# Nanobody substitutions against a Caulobacter DUF1493 protein

The target is a DUF1493 family protein from an unclassified Caulobacter.

Target sequence: MSREEARDRVVAKLRELTFLKDKPIADDTEVYADLAIDGDDLEDLALWMARTFGVDVSRAELGRFAPEAGKPALGWFGLRAYKSLTVADLLDAVETKRWPAR

Starting nanobody, numbered sequentially along the chain: QVQLVESGGGSVQAGGSLRLSCAASGYTYSIKAIAWFRQAPGKGDERVAVIVTSTGATNYADSVKGRFTISQDNAKNTVYLQMNSLKPEDTALYYCASATRSGGDDGFENWGQGTQVTVSS

In silico complex, binder last:
């Protein structure tokens, strides 16, 4: 599978998982900061990557920086910093078969 | 487990403003996004605005960009839709809805009863 084919599939999945349907998606787009994909949606992304591309997601720290993973609130979340995860990182993971290390 | 109550609808002349409120109660910490939808007579539902509660990020339908603003007040578990420069085409029944996860437009599971907005020329 070419990187371009993988990008098309990853972009389509990210559009499914975001409420921000008009947001442009490029290789430098941040999964959390730009698309607001976290919690259960981020876990769904990781599992989809595993099923679709064979990516090993055993090291994924999907909710480490959230107070309670998968539990969004009306602003309760505060200013917790998520580690950067970009579209390019996801495409690199398709190639390496490993979820991005931090 | 989440209840949503809309208020603020009514009649206004074109060019006027209204502010809708969507008060959430119950398991409100489970809410990931709140959106406003509208249904005009003879038309399907249109999502006019959405706010992601954790980040405050918003998205708008093209038909309302620059005129409508969605916002949240976390202390009151309430989301607002400020509607400025109203047009007769904005006449519709307005609903708020909440989602606990994405799924695009299909992820909204809890709905208010709606509030009528009528804009006369």
């Amino acid at each position: 599978m070419s990187r371009e084919e993988a990008r098309d599939r990853v972009v389509a999945k990210l559009r499914e998982l975001t409420f921000l349907k008009d947001k442009p998606i490029a290789d430098d787009t941040e999964v959390y900061a730009d698309l607001a994909i976290d919690g259960d949606d981020l876990e769904d992304l990781a599992l989809w990557m595993a099923r679709t591309f064979g990516v090993d997601v055993s090291r994924a720290e999907l909710g480490r920086f959230a107070p309670e993973a998968g539990k969004p609130a009306l602003g309760w979340f505060g200013l917790r910093a998520y580690k950067s995860l970009t579209v390019a990182d996801l495409l690199d993971a398709v190639e390496t078969k490993r979820w991005p290390a931090r | 487990q989440v209840q949503l109550v809309e208020s603020g609808g009514g009649s206004v002349q074109a060019g006027g403003s209204l502010r809708l409120s969507c008060a959430a109660s119950g398991y409100t910490y489970s809410i990931k996004a709140i959106a406003w939808f509208r249904q005009a007579p003879g038309k399907g539902d249109e999502r006019v605005a959405v706010i992601v509660t954790s980040t405050g990020a918003t998205n708008y339908a093209d038909s309302v960009k620059g005129r409508f603003t969605i916002s949240q007040d976390n202390a009151k578990n309430t989301v607002y839709l400020q509607m400025n420069s109203l047009k007769p085409e904005d006449t519709a029944l307005y609903y708020c809805a909440s989602a606990t996860r994405s799924g695009g437009d299909d992820g909204f599971e809890n709905w208010g009863q709606g509030t009528q907005v009528t804009v006369s020329s």

All structures and binding effects here are model predictions, and none is an experimental measurement.

## The loops around the target's Phe19

Carrying S54R+S102A, the modelled complex appears more stable than the starting one. In CDR2, Arg54 forms a salt bridge with target Asp38, which serine only grazed. In CDR3, Ala102 gives up serine's hydrogen bonds to the backbone of target Glu16 and Leu17 but adds packing on Thr18. The binder's Arg101 and Gly103 also gain bonds to target Asp41. Either substitution could be responsible, and both enter the working design.

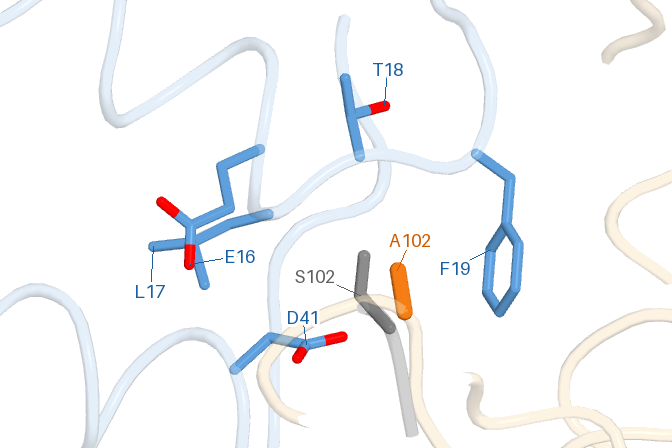
S102A near target Glu16, Leu17, Thr18, Phe19 and Asp41, with the old side chain gray, the new one orange and the target blue. In every panel, a dashed line is a polar contact in that particular model; the text goes by what most predictions agree on, which may be fewer bonds.

Y29F+V52N appears to impair predicted binding severely, leaving no reliable pose. The binder's Tyr29 had no steady contact, whereas Val52 rested on target Phe19 and Ala36. I suspect a polar amide suits that greasy spot poorly.

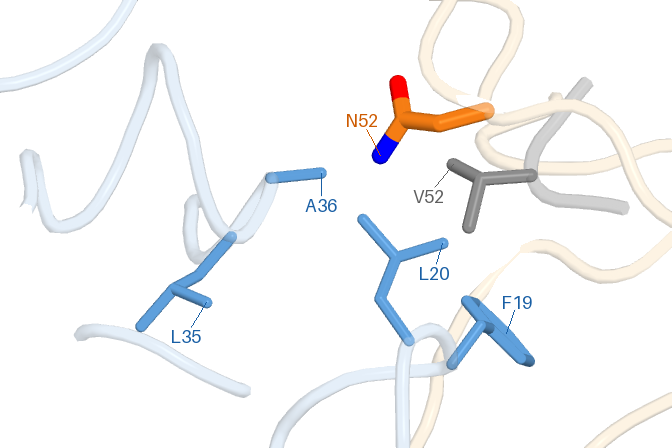
V52N beside target Phe19, Leu20 and Ala36.

Introducing A99Y+R101N sharply lowers predicted affinity, and the binder's placement becomes uncertain. Tyrosine may crowd target Phe19, where Ala99 packed, and asparagine cannot replace Arg101's salt bridges to target Asp41 and Asp44.

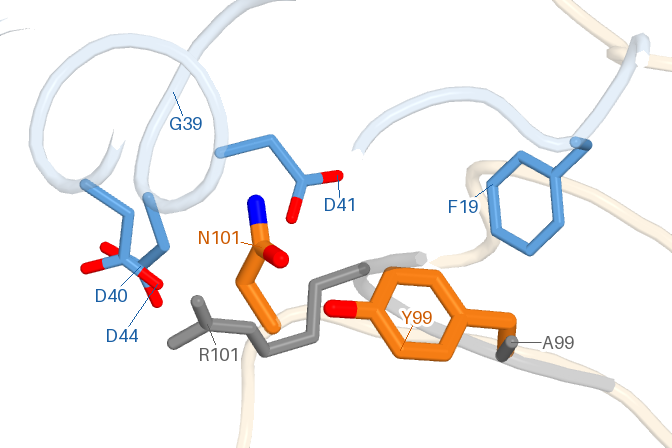
A99Y+R101N laid onto the earlier pose, near target Phe19, Asp41 and Asp44.

My read on N59D+A102V: probably no real difference in predicted affinity. Asp59 adds hydrogen bonds to the backbone of target Lys21 and Asp22, but brings a like charge close to Asp22. Val102 keeps alanine's contacts and adds packing on target Asp41, while the binder's Val52 leaves Phe19. These effects may cancel, and neither substitution is kept.

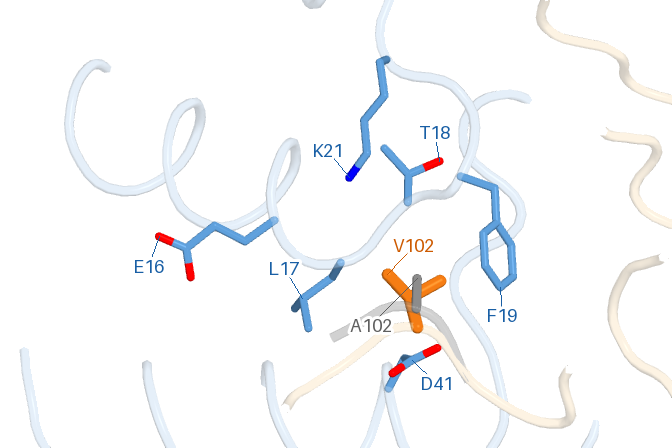
A102V among target Leu17, Thr18, Phe19 and Asp41.

With N59G+R101N+A102L, the predicted complex looks far less stable and has no dependable pose. Glycine removes the side chain that lay on target Leu20, Arg101's charge is gone again, and leucine may be too large beside target Phe19.

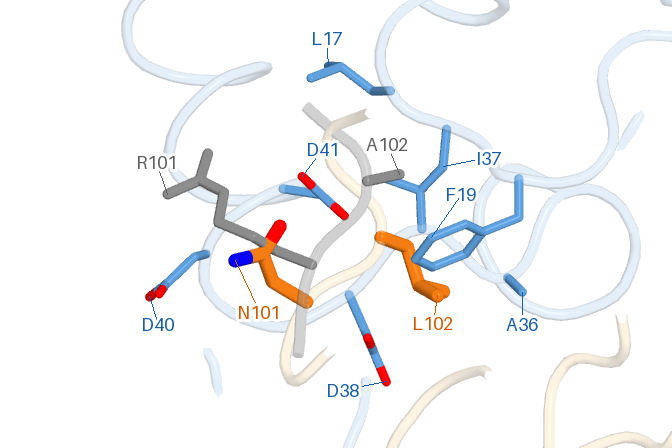
R101N+A102L laid onto the earlier pose, near target Leu17, Phe19, Asp40 and Asp41.

R101Y+G103S appears to weaken modelled binding greatly, with no convincing docking. Tyrosine offers the target's aspartates no positive charge, and serine may restrict the backbone shape that lets Gly103 hydrogen-bond to target Asp41.

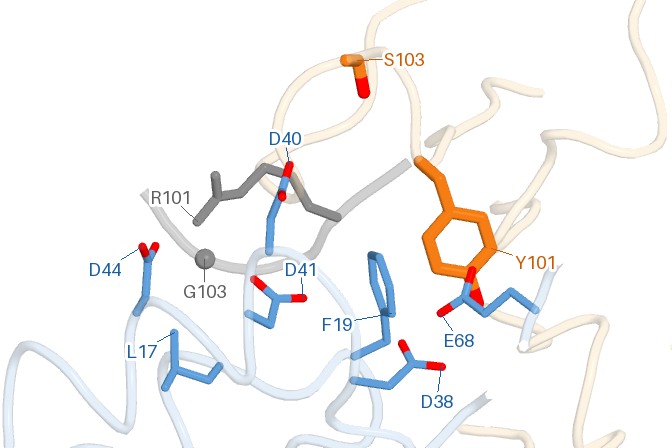
R101Y+G103S laid onto the earlier pose, near target Asp40, Asp41 and Asp44.

Introducing I34M+A102S lowers predicted affinity. Binder position 34 has no steady contact with either side chain. The restored Ser102 hydrogen-bonds to target Leu17 and Asp41, but its packing on Thr18 disappears, as does Gly103's bond to Asp41. This mirrors the first candidate and suggests that alanine seats the loop better, though Met34 could act indirectly.

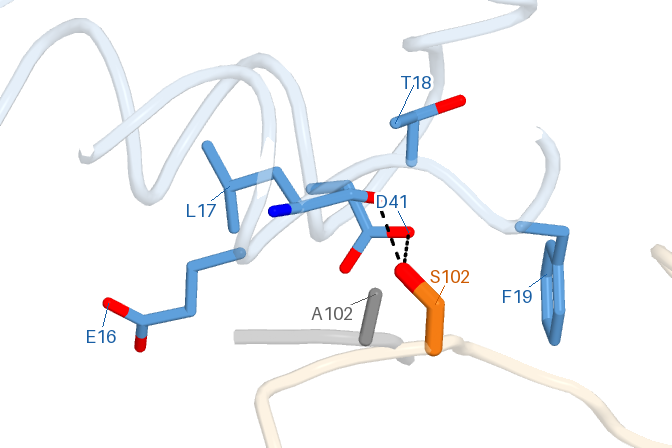
A102S next to target Leu17, Thr18, Phe19 and Asp41.

Here's my read on N59L+A102R: probably a large loss in predicted affinity, with no trustworthy pose. Leucine seems a reasonable neighbor for target Leu20, so I lean toward arginine overfilling Ala102's place against target Leu17, Thr18 and Phe19, despite the acidic residues nearby.

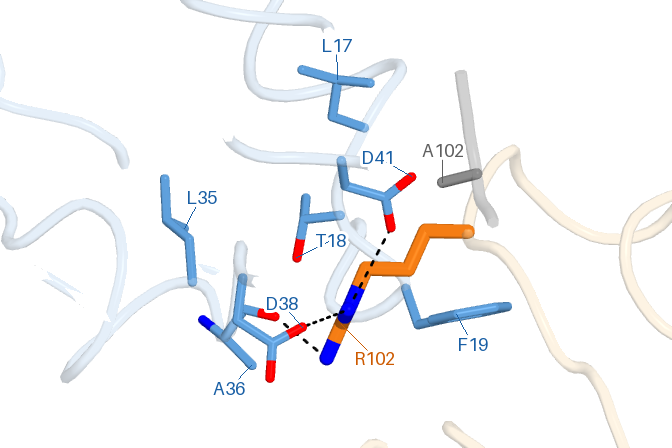
A102R near target Leu17, Thr18, Phe19 and Asp41.

## CDR2 and the surface from Tyr32 to Asp38 on the target

Carrying V52A+T55I+T58A, the modelled complex appears more stable than the working design. Thr55 only brushed target Tyr32, whereas Ile55 packs against Tyr32, Asp34 and Ala36. Ala52 trades valine's contacts with target Phe19 and Ala36 for Leu20, and position 58 remains at the fringe. Isoleucine's larger nonpolar surface is my best explanation, although it is not tested alone. All three substitutions carry forward.

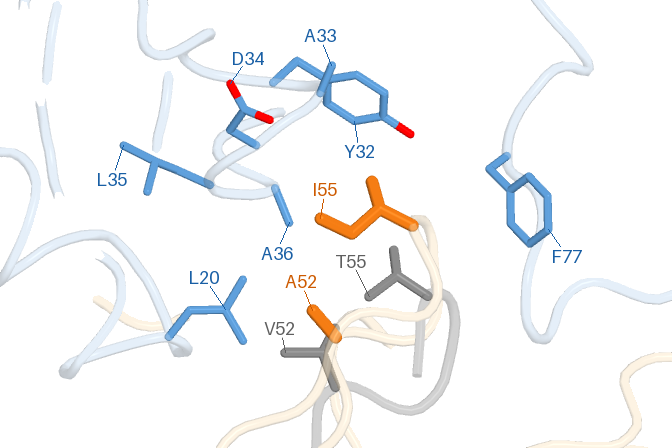
V52A+T55I beside target Leu20, Tyr32, Asp34 and Ala36.

R54L+F108I appears to damage predicted binding badly. Leu54 cannot form arginine's salt bridge with target Asp38, and Ile108 loses the contact that phenylalanine made with target Phe19. Salt bridges from the binder's Lys32 to target Asp41 and from Arg101 to Asp40 also vanish. Both polar and aromatic anchoring suffer, so I cannot single out either.

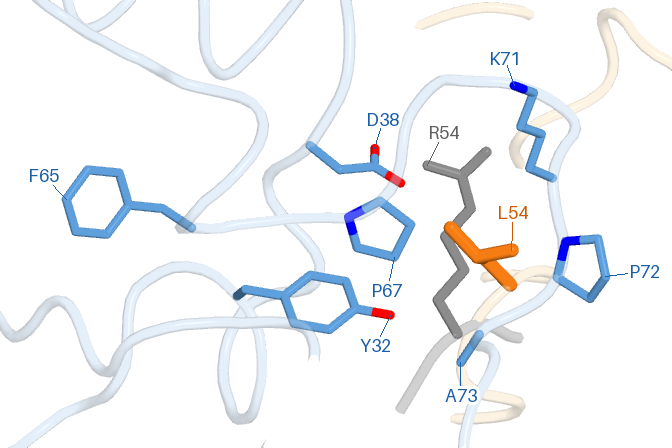
R54L near target Tyr32, Asp38 and Ala73.

Introducing R54Y+A102T cuts predicted affinity steeply and leaves the pose unresolved. Tyrosine swaps the charge facing target Asp38 for a bulky ring. Threonine is about the size of the valine tolerated earlier at 102, so crowding there is a weak explanation, though its hydroxyl could matter.

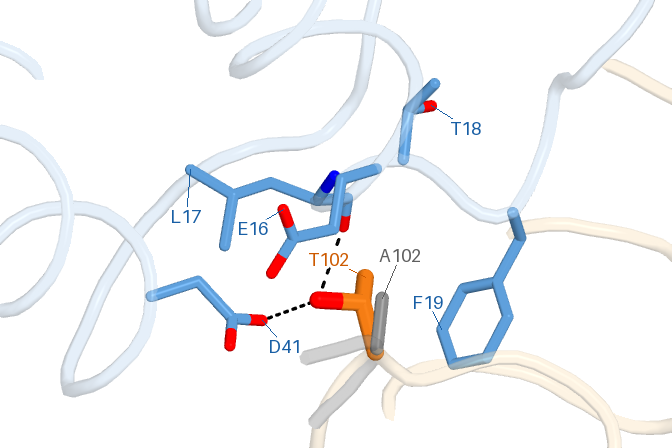
A102T beside target Leu17, Thr18, Phe19 and Asp41.

My read on R54Y+R101K: probably another large drop in predicted affinity, again without a credible pose. Lysine keeps the charge but lacks the broad guanidinium group with which Arg101 engages target Asp40, Asp41 and Asp44. Since Tyr54 is shared with the previous candidate, this does not show that lysine would fail alone.

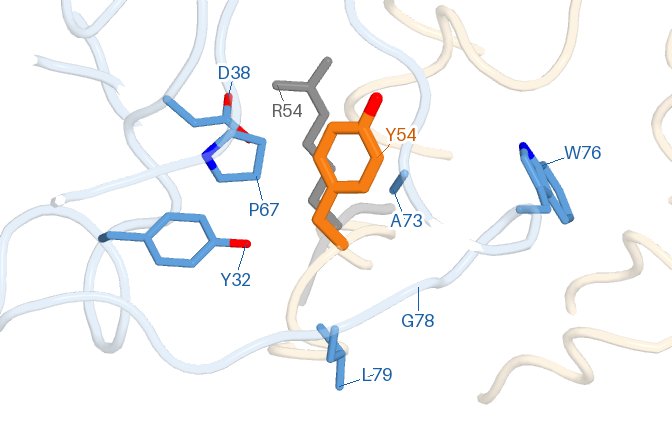
R54Y near target Tyr32, Asp38 and Ala73.

## Where CDR1 meets the other loops

With A33T+A102H, the modelled complex appears much less stable, and no clear pose emerges. Both binder alanines lay against target Phe19, so larger, more polar replacements plausibly leave its ring too little room.

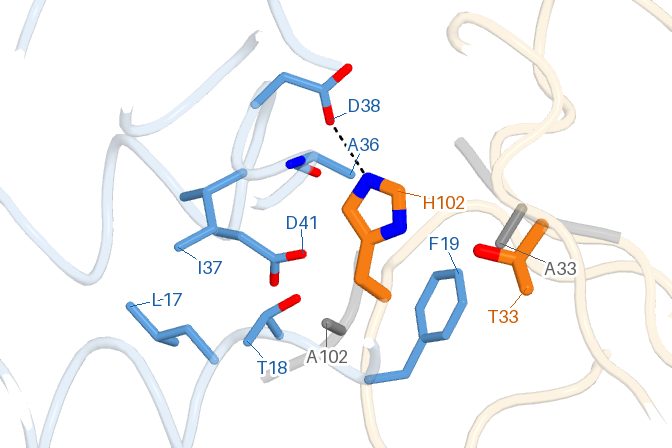
A33T+A102H around target Leu17, Phe19 and Asp41.

K32F+I55L+G103S appears to impair predicted binding heavily, and the binder docks differently. Lys32 packed on target Phe19 and formed salt bridges with Asp38 and Asp41, while Phe32 only meets target Ala33. Leu55 now lies on target Leu20, and Ser103 has no steady contact. Losing the lysine may release the original pose, so this says little about leucine itself.

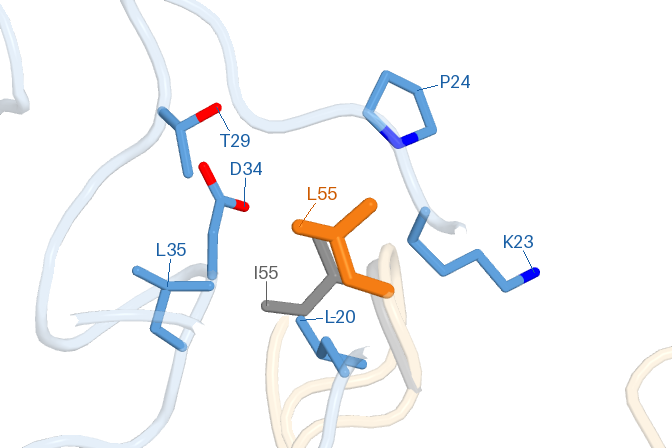
I55L near target Leu20, Asp34 and Leu35, with the old binder laid onto the new pose.

Introducing A57N+R101H lowers predicted affinity. Asn57 stays on target Leu20 and adds a hydrogen bond to the backbone of Asp34. His101, shorter than arginine and mostly neutral, loses the salt bridges to target Asp40, Asp41 and Asp44, and the binder's Ala102 slips off Thr18. The missing charge probably outweighs the new bond.

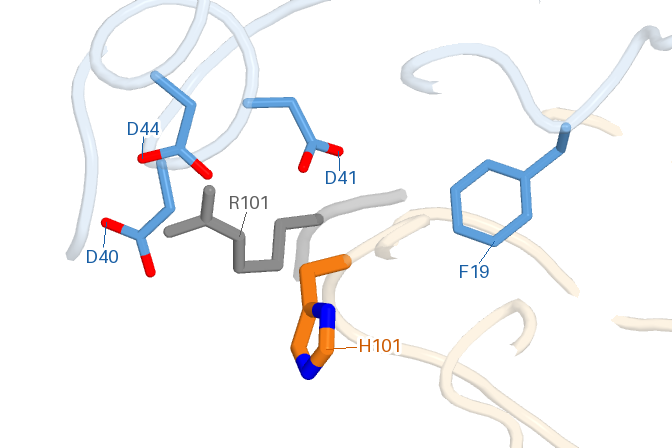
R101H facing target Phe19, Asp40, Asp41 and Asp44.

Here's my read on A33G+R54N: probably a large gain in predicted affinity. Asn54 replaces the salt bridge to target Asp38 with a hydrogen bond, bonds to the backbone of Ala36, and packs on Tyr32 and Ala36. A compact amide seems to fit here better than a long charged chain. Gly33 only skims target Phe19 and might give the ring room, but the contacts show no benefit from it. The binder's Lys32 loses its bonds to target Asp41 and the Asp38 backbone, and Ala52 leaves Leu20, so the size of the gain is not fully explained. Both substitutions are kept.

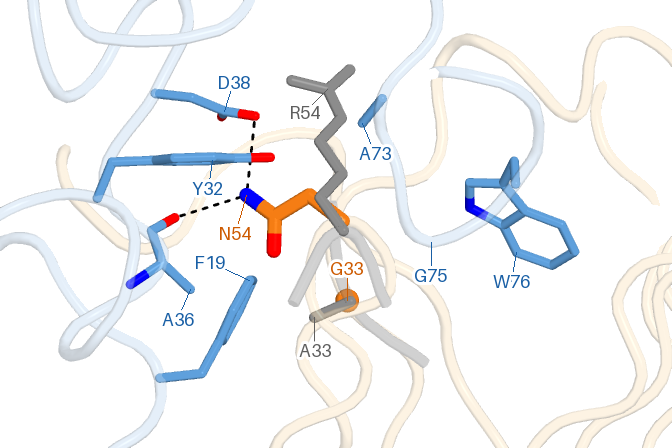
A33G+R54N near target Phe19, Tyr32, Ala36 and Asp38.

## What this target wants

The best design overall carries A33G+V52A+S54N+T55I+T58A+S102A. It has a confidently modelled interface and is predicted to bind far better than the starting nanobody.

Final sequence: QVQLVESGGGSVQAGGSLRLSCAASGYTYSIKGIAWFRQAPGKGDERVAVIATNIGAANYADSVKGRFTISQDNAKNTVYLQMNSLKPEDTALYYCASATRAGGDDGFENWGQGTQVTVSS

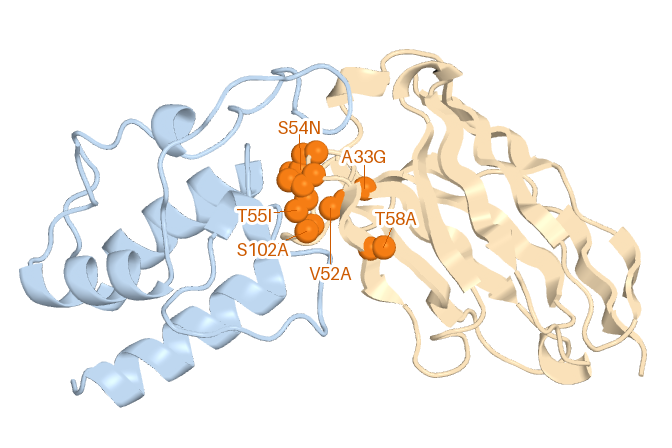
The whole final complex, with the target pale blue, the binder pale orange and side chains that differ from the start as orange spheres.

The predictions favor a close nonpolar fit around target Phe19, supplied by the binder's Val50, Ala99, Ala102 and Phe108, with small residues at 33 and 52. Valine is tolerated at 102, and the binder's Ala57 and Asn59 cover the neighboring target Leu20.

For the target's acidic patch, they favor Arg101 against Asp41 and Asp44, Lys32 against Asp38, and backbone hydrogen bonds from Ala102 and Gly103 to Asp41. Along target Tyr32 and Ala36, the preferred pairing is a compact hydrogen-bonding Asn54 with a nonpolar Ile55.

They disfavor replacing the binder's Arg101, Lys32, Gly103 or Phe108, adding bulk at 33, 99 or 102, and placing leucine or tyrosine at 54. Every substitution was tried alongside others, so these single-position preferences remain inferences.